# Reading a Nanobody Interface on a PqqD Family Protein

The target is a PqqD family protein from Hyphomicrobiales, possibly one domain of a longer chain. Proteins of this family are best known for binding a precursor peptide during the making of the cofactor PQQ. The binder is a nanobody, which reaches its target mainly through three loops, CDR1, CDR2 and CDR3.

Target sequence: MPVDAQCLANSARAYAVSYRRIDGLECNELPEGCVVYDQAREQVHYLNRTATAVLDLCDGNRDADAIADLLQSVFSLPTPPRSDVADCLAALASQGLIEHRP

Starting nanobody sequence: EVQLVESGGGLVQAGGSLRLSCAASGRTLSTVTVGWFRQAPGKERTFVARIERFFGDTYYADSVKGRFTISRDNAKNTVYLQMNSLKPEDTAIYYCAADDNDRPDDDYDYWGQGTQVTVSS

This is the structural model for those sequences.
Amino acid sequence: MPVDAQCLANSARAYAVSYRRIDGLECNELPEGCVVYDQAREQVHYLNRTATAVLDLCDGNRDADAIADLLQSVFSLPTPPRSDVADCLAALASQGLIEHRP
Amino acid sequence: EVQLVESGGGLVQAGGSLRLSCAASGRTLSTVTVGWFRQAPGKERTFVARIERFFGDTYYADSVKGRFTISRDNAKNTVYLQMNSLKPEDTAIYYCAADDNDRPDDDYDYWGQGTQVTVSS
């Protein structure tokens, strides 16, 4: 991505809800995704490849639109997968794997 | 609670087509992985196709690749299995199943009642 586009995207989303992975997650690669071990809750979660990519992008600095735009670029998608990303983020949050940052 | 109802089964000549439907209530199908499985008389249940939750990536058993297509219509909360170029060996009870997880195995949480597909020579 051009530096100006990334800088603009970060600035434009300074007030949007961002997403961050919970501390203490251990991600182990599988052929079609990953197994995530949540050490604090002693829980195992299976994620497909695209859900794994969403989780990896939850670094505390990205909102849903930023994640969708990056996935569009990385996977060469015709449009940003905003609805799928929103559903995935909601599911990851309900599983306790990510949290919102205001 | 997720409830899955299959429909569209029936009797069809070899070379013909059928479209199976899996309608869901109690849950939005885009948030679960949905699979089609089949069981022929006296045989174990086997994987046919699945569509993964969220992004909708699809996977097929080798025996059906190029003939069957799984798809999801989020507006109707329904998953379809389009079955073309049907063969007598496709004869089976077809089950729709849904899973809250992305496990690579066939241990799904929710199962429909099944719909019979019979392909005559």
């Amino acid at each position: 991505m051009p530096v100006d586009a990334q800088c603009l995207a970060n600035s434009a989303r300074a007030y949007a809800v961002s997403y961050r992975r919970i501390d203490g997650l251990e991600c182990n690669e599988l052929p079609e995704g990953c197994v995530v071990y949540d050490q604090a809750r002693e829980q195992v979660h299976y994620l497909n490849r695209t859900a794994t990519a969403v989780l990896d992008l939850c670094d505390g600095n990205r909102d849903a639109d930023a994640i969708a735009d990056l996935l569009q670029s990385v996977f060469s998608l015709p449009t940003p997968p905003r609805s799928d990303v929103a559903d995935c983020l909601a599911a990851l949050a309900s599983q306790g794997l990510i949290e919102h940052r205001p | 609670e997720v409830q899955l109802v299959e429909s569209g089964g029936g009797l069809v000549q070899a070379g013909g087509s059928l479209r199976l439907s899996c309608a869901a209530s109690g849950r939005t199908l885009s948030t679960v992985t949905v699979g089609w499985f089949r069981q022929a008389p006296g045989k174990e249940r086997t994987f046919v196709a699945r569509i993964e939750r969220f992004f909708g990536d699809t996977y097929y058993a080798d025996s059906v690749k190029g003939r069957f297509t799984i798809s999801r219509d989020n507006a109707k909360n329904t998953v379809y299995l389009q079955m073309n170029s049907l063969k007598p060996e496709d004869t089976a009870i077809y089950y729709c199943a849904a899973d809250d997880n992305d496990r690579p195995d066939d241990d799904y949480d929710y199962w429909g009642q099944g719909t019979q597909v019979t392909v005559s020579s």

Both chains are numbered sequentially from their first residue. Everything said here about structure and binding is computed, and nothing has been measured.

The site on the target mixes several surfaces. Strand residues Y46 and L47 lead into N48, with the acidic E32 nearby. Helical residues T50, A51, D87, C88 and A91 offer small and nonpolar patches beside acidic ones. In the starting model, the binder's CDR2 covers most of this ground, CDR1 touches D87, and CDR3 sits over Y46, L47 and N48. Each variant below changes the running best, meaning the best design so far.

## CDR1 beside the helix

What happens when the binder's small, polar T31 becomes a larger, greasy side chain, T31→I? Predicted affinity increases, and this variant becomes the running best. T31 rests against the target's D87, and I31 does the same. Elsewhere, the binder's R53 gains a hydrogen bond to the backbone of the target's Y46. That new bond may help, but the contact at position 31 itself does not explain the gain.

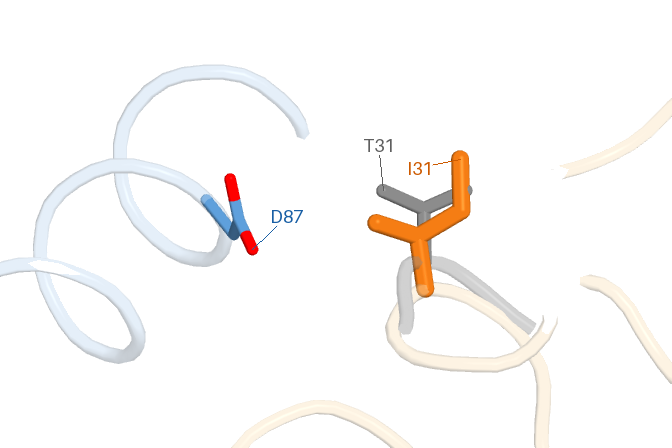
T31→I in CDR1 beside the target's D87, with the old side chain in gray, the new one in orange and the target residue in blue. Dashes in these pictures mark polar contacts in a single prediction; some don't hold up in repeat predictions, and the text doesn't count them.

## CDR2 across helix and strand

Can CDR2 take a smaller side chain at one position and lose a charge at another, F54→V with D57→L? Predicted affinity decreases greatly, so the running best stays. F54 lies against the target's A51, D87, C88 and A91, while D57 only grazes R49 and T50. The variant's model gives no trustworthy placement for either new side chain. Valine lacks phenylalanine's broad aromatic ring, which probably leaves this patch less well covered, though the two mutations cannot be separated.

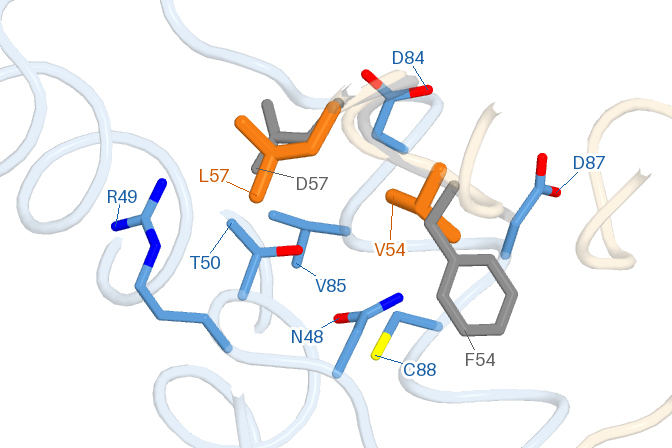
F54→V and D57→L laid onto the earlier pose, near the target's N48, R49, T50, D84, V85, D87 and C88.

What if an acid is kept but shortened, E52→D? Predicted affinity decreases greatly, and the mutation is not carried forward. E52 packs against the target's N48 and brings its negative charge close to that of E32. D52 cannot be placed with confidence. The charge is unchanged and only the length differs, so the known contacts do not explain so large a drop.

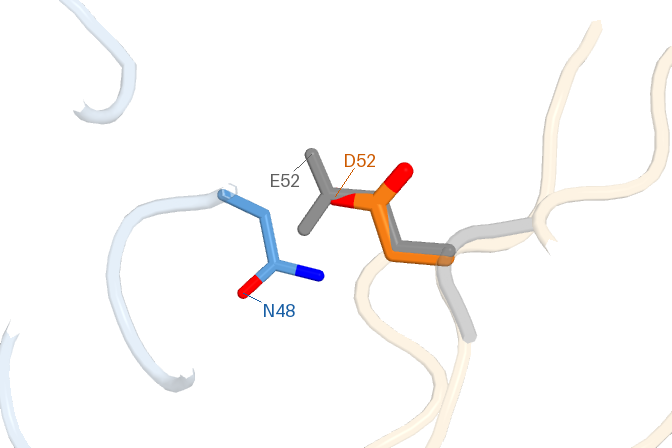
E52→D laid onto the earlier pose, near the target's N48.

And if that same shortening comes with a change of ring to branched chain next door, E52→D with F55→L? Predicted affinity increases, and the pair enters the running best. D52 still packs against the target's N48, now without a close clash of charge with E32. F55 touches T50, V54, L71, P81 and D84; L55 keeps T50, P81 and D84 and adds F75 and L77. Some contacts are lost: R53 gives up its bond to Y46, and F54 trades A51 and A91 for T50. Leucine probably suits this largely nonpolar pocket, but F55→L is never tried alone. What is clear is that D52 fares well here and not beside F55.

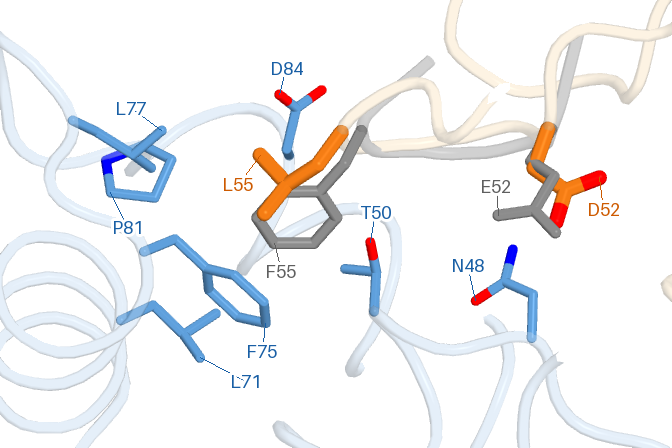
E52→D and F55→L near the target's N48, T50, L71, F75, L77, P81 and D84.

## CDR3 and its partners in the other loops

How does the interface respond to an aromatic side chain in CDR1 and the loss of an acid in CDR3, I31→Y with D102→T? Predicted affinity decreases greatly; the running best is unchanged. I31 sits on the target's D87, while D102 packs against L47 and N48 and hydrogen-bonds to N48. Neither replacement has a reliable modelled position. Threonine has no negative charge, which may weaken the hold on N48, but Y31 could be equally to blame.

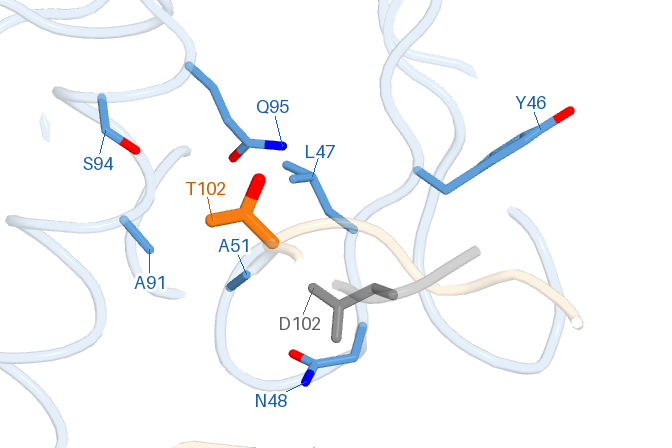
D102→T laid onto the earlier pose, near the target's Y46, L47, N48, A51, A91, S94 and Q95.

Would purely aliphatic side chains serve in both loops, F54→L with D102→V? Predicted affinity again decreases greatly, and neither mutation is kept. F54 covers the target's T50, D87 and C88, and D102 holds N48. The new side chains have no dependable placement. Valine cannot form a side-chain hydrogen bond, a likely cost at N48, although the share owed to L54 is unknown.

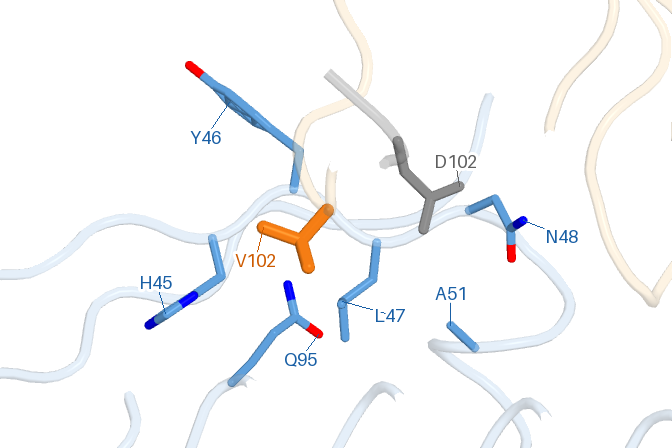
D102→V laid onto the earlier pose, near the target's H45, Y46, L47, N48, A51 and Q95.

Can the binder do without a side chain in CDR2 and a proline in CDR3, R53→G with P104→V? Predicted affinity decreases greatly, so both are dropped. R53 bonds to the target's N48 through its own backbone, and P104 packs against Y46. The model is unsure of both replacements. Glycine still has a backbone to offer, so the lost contact may reflect its greater flexibility; the pair leaves the cause open.

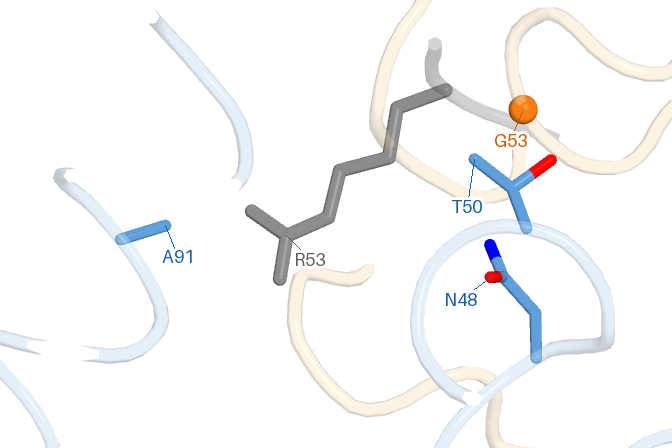
R53→G in CDR2 near the target's N48, T50 and A91.

## CDR1 and the tip of CDR3

What if position 31 turns small and polar once more, I31→S? Predicted affinity increases, and S31 joins the running best. This is a surprise from the contacts, since I31 packs against the target's D87 and S31 only brushes it. Meanwhile the backbone of the binder's L55 gains a hydrogen bond to T50. That bond may contribute, but greasy bulk at position 31 is evidently not the whole story.

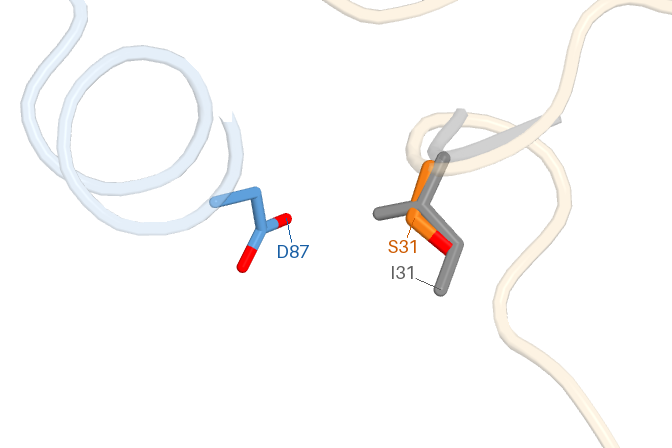
I31→S in CDR1 beside the target's D87.

Does a charge matter where the binder hardly meets the target, N101→D? Predicted affinity decreases, though less drastically than in the big losses so far, and N101 stays. Neither N101 nor D101 makes a steady contact with the target. The mutation adds a negative charge of nearly the same size, but the contacts do not show why it should hurt.

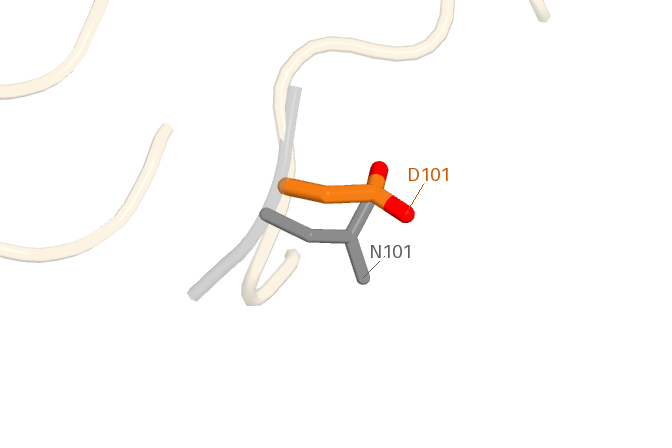
N101→D in CDR3, with no target residue close enough to be drawn.

## CDR2 over its pocket

What if CDR2 loses one acid and gains another two places along, D52→G with F54→E? Predicted affinity decreases greatly, and the running best stands. D52 packs against the target's N48, and F54 against T50, D87 and C88. Neither new residue is placed with confidence. A negative glutamate close to the acidic D87 is likely unwelcome, but the loss of D52's side chain may matter too.

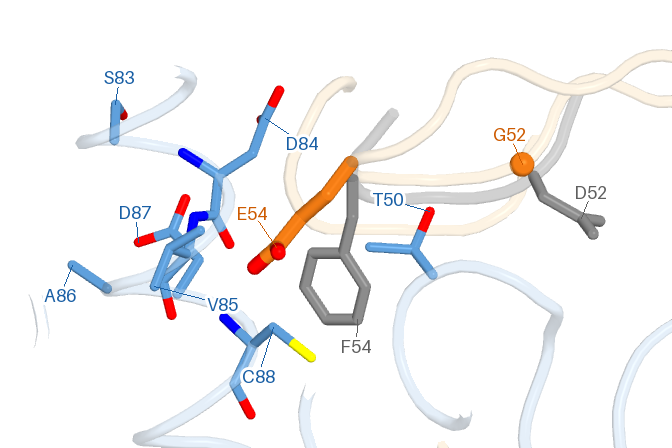
D52→G and F54→E laid onto the earlier pose, near the target's T50, S83, D84, V85, A86, D87 and C88.

Can the pocket accept a polar side chain of similar length, L55→Q? Predicted affinity decreases greatly, and L55 remains. L55 packs against the target's T50, F75, L77, P81 and D84, and its backbone bonds to T50. Q55 has no trusted position. This mutation stands alone, so the loss belongs to it: a polar amide is probably a poor match for F75, L77 and P81.

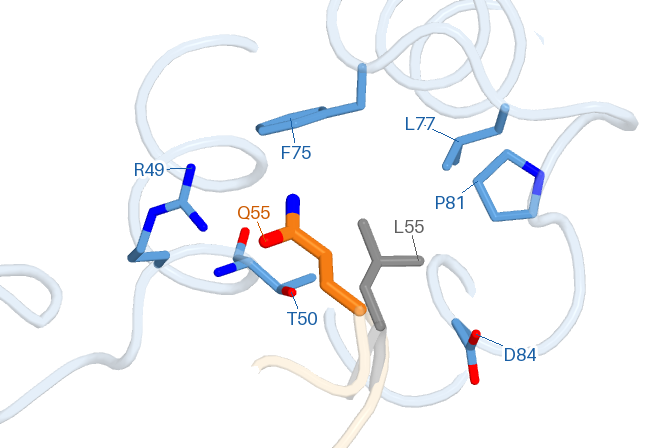
L55→Q laid onto the earlier pose, near the target's R49, T50, F75, L77, P81 and D84.

## CDR3 over the strand

Could CDR3 trade its charges for bulk, D102→Y with R103→I? Predicted affinity decreases greatly, and the pair is set aside. Here the new contacts are visible, and there are many. Y102 touches the target's Y46, L47, N48, A51 and Q95, with a hydrogen bond to Q95, while I103 reaches E32, L47 and N48. Yet D102's hydrogen bonds to N48 are gone, as are the packing of D52 on N48 and of P104 on Y46. More contact is not better contact; the larger side chains probably displace their neighbors.

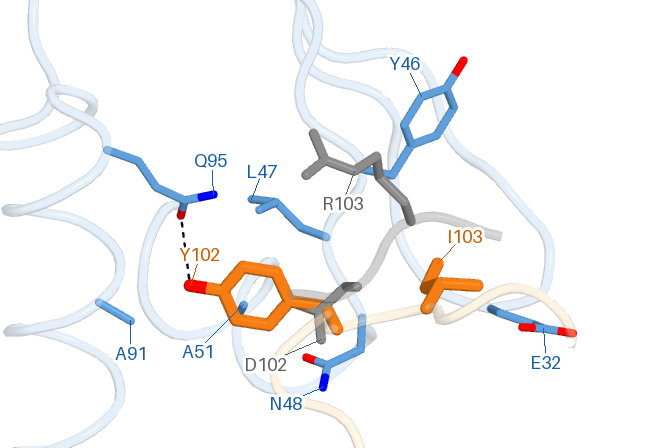
D102→Y and R103→I near the target's E32, Y46, L47, N48, A51, A91 and Q95.

What if two charges become neutral at nearly constant size, R50→M with D102→N? Predicted affinity decreases greatly, and both charges are retained. R50 forms a salt bridge with the target's E32, and D102 hydrogen-bonds to both the side chain and the backbone of N48. Neither replacement settles convincingly in the model. Methionine cannot form a salt bridge, a likely loss, but N102 came along with it and may share the blame.

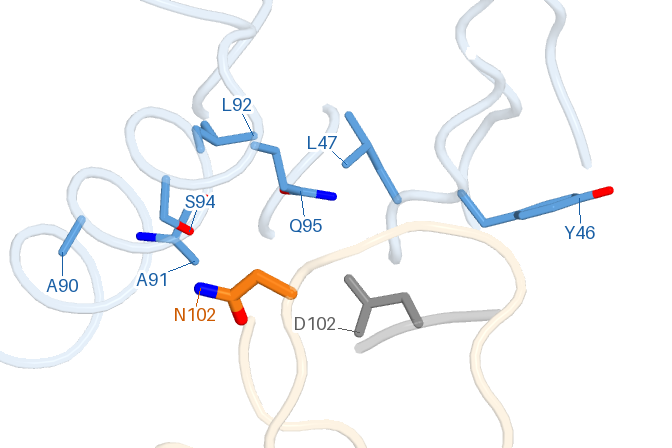
D102→N laid onto the earlier pose, near the target's Y46, L47, A90, A91, L92, S94 and Q95.

## CDR2 again, pocket and rim

Would a shorter amide fit the pocket, L55→N? Predicted affinity decreases greatly, and L55 stays in the running best. The contacts at stake are the same: T50, F75, L77, P81 and D84 on the target. N55 is not reliably placed. Like glutamine, asparagine is polar, which probably suits these nonpolar neighbors badly.

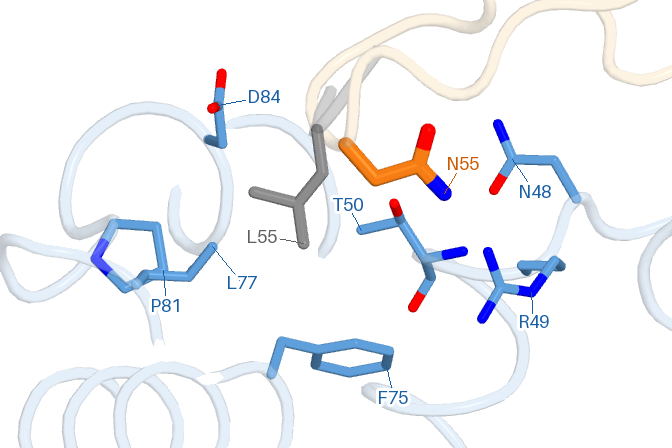
L55→N laid onto the earlier pose, near the target's N48, R49, T50, F75, L77, P81 and D84.

And at the rim, can a neutral, longer side chain stand in for the acid, D52→Q? Predicted affinity decreases greatly, so D52 is kept. Q52 still packs against the target's N48, but L55's backbone bond to T50 disappears. The missing negative charge may matter, though the packing at position 52 looks much the same.

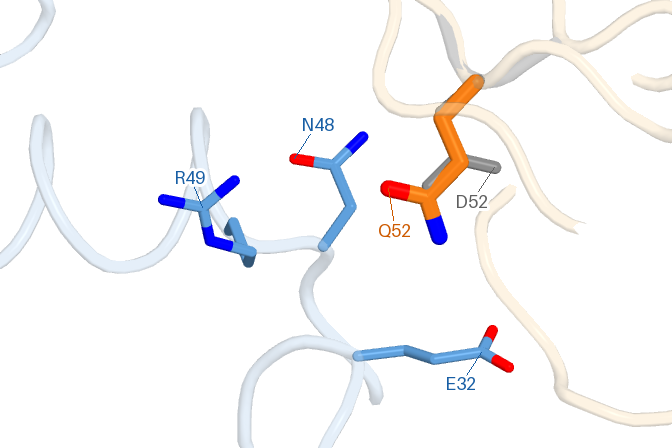
D52→Q near the target's E32, N48 and R49.

## CDR1 and the CDR3 turn

What comes of restoring a greasy residue in CDR1 while replacing a CDR3 arginine with proline, S31→I with R103→P? Predicted affinity increases, and this variant is the new running best. I31 packs against the target's D87 again. R103 had packed against Y46, whereas P103 makes no steady contact, and L55's backbone bond to T50 is lost. The contacts do not settle which mutation helps, but R103's hold on Y46 is evidently dispensable in this setting.

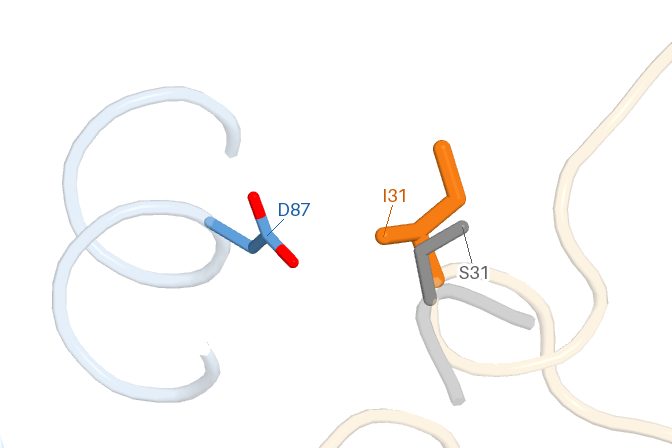
S31→I in CDR1 beside the target's D87.

How much side chain does position 31 need, I31→A? Predicted affinity decreases greatly, and I31 stays. I31 packs against the target's D87, while A31 scarcely reaches it. Alanine has neither isoleucine's bulk nor serine's polar group, which may be why it fares worse.

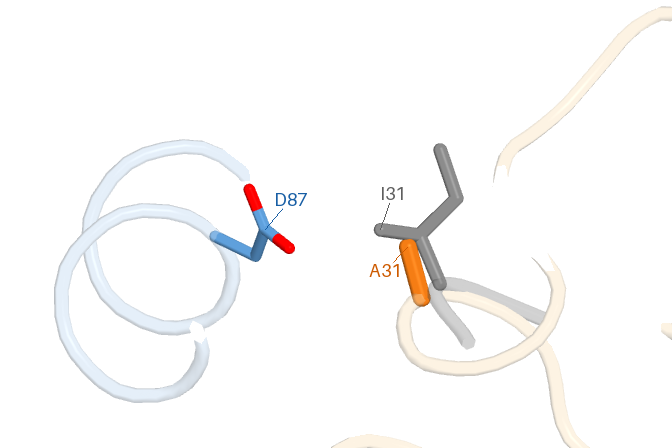
I31→A in CDR1 beside the target's D87.

Can a polar residue replace the proline facing the strand, P104→N? Predicted affinity decreases greatly, and P104 is retained. P104 packs against the target's Y46; N104 has no confident placement. Made alone, this mutation points to P104 itself, whose nonpolar ring probably suits the aromatic Y46 better than a polar amide.

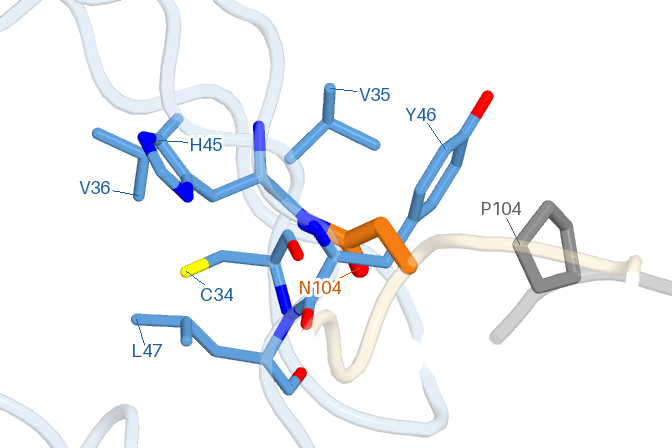
P104→N laid onto the earlier pose, near the target's C34, V35, V36, H45, Y46 and L47.

## The design that leads

The overall best carries T31→I, E52→D, F55→L and R103→P, and its predicted affinity is much higher than the starting design's. Its modelled interface is confident, and now includes a salt bridge from the binder's D57 to the target's R49 and a hydrogen bond from N101 to Q95.

Final nanobody sequence: EVQLVESGGGLVQAGGSLRLSCAASGRTLSIVTVGWFRQAPGKERTFVARIDRFLGDTYYADSVKGRFTISRDNAKNTVYLQMNSLKPEDTAIYYCAADDNDPPDDDYDYWGQGTQVTVSS

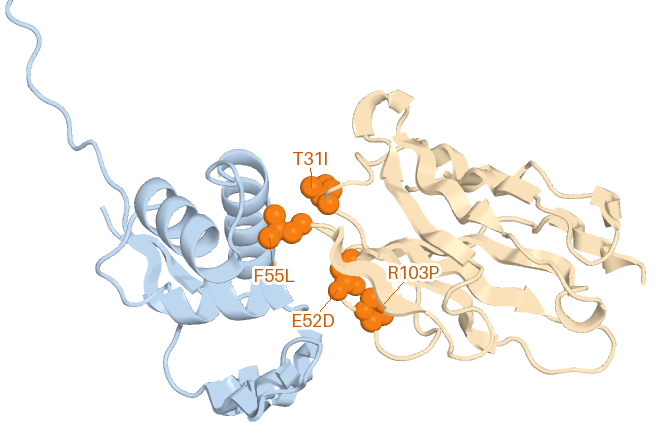
The whole final complex, with the target in pale blue, the binder in pale orange and the side chains that differ from the start as orange spheres.

## What this target wants from a binder

The predictions favor a nonpolar side chain at binder position 55, where leucine meets T50, F75, L77 and D84; the polar amides tried there do badly on their own. They also favor P104 against Y46.

At position 54, keep phenylalanine over T50, D87 and C88, and at 102, keep aspartate for its hydrogen bonds to N48. Every replacement at either position does badly, but always alongside another mutation, so this advice is less certain. The same doubt covers R50, whose positive charge pairs with E32.

Position 52 depends on its surroundings: aspartate does well with L55 but not with F55, and neutral glutamine does badly. Position 31 accepts isoleucine or serine, but not alanine. Position 103 can give up its arginine, at least when I31 is present. Above all, avoid polar groups in the pocket around L55, and do not count on added bulk in CDR3 to make up for lost hydrogen bonds.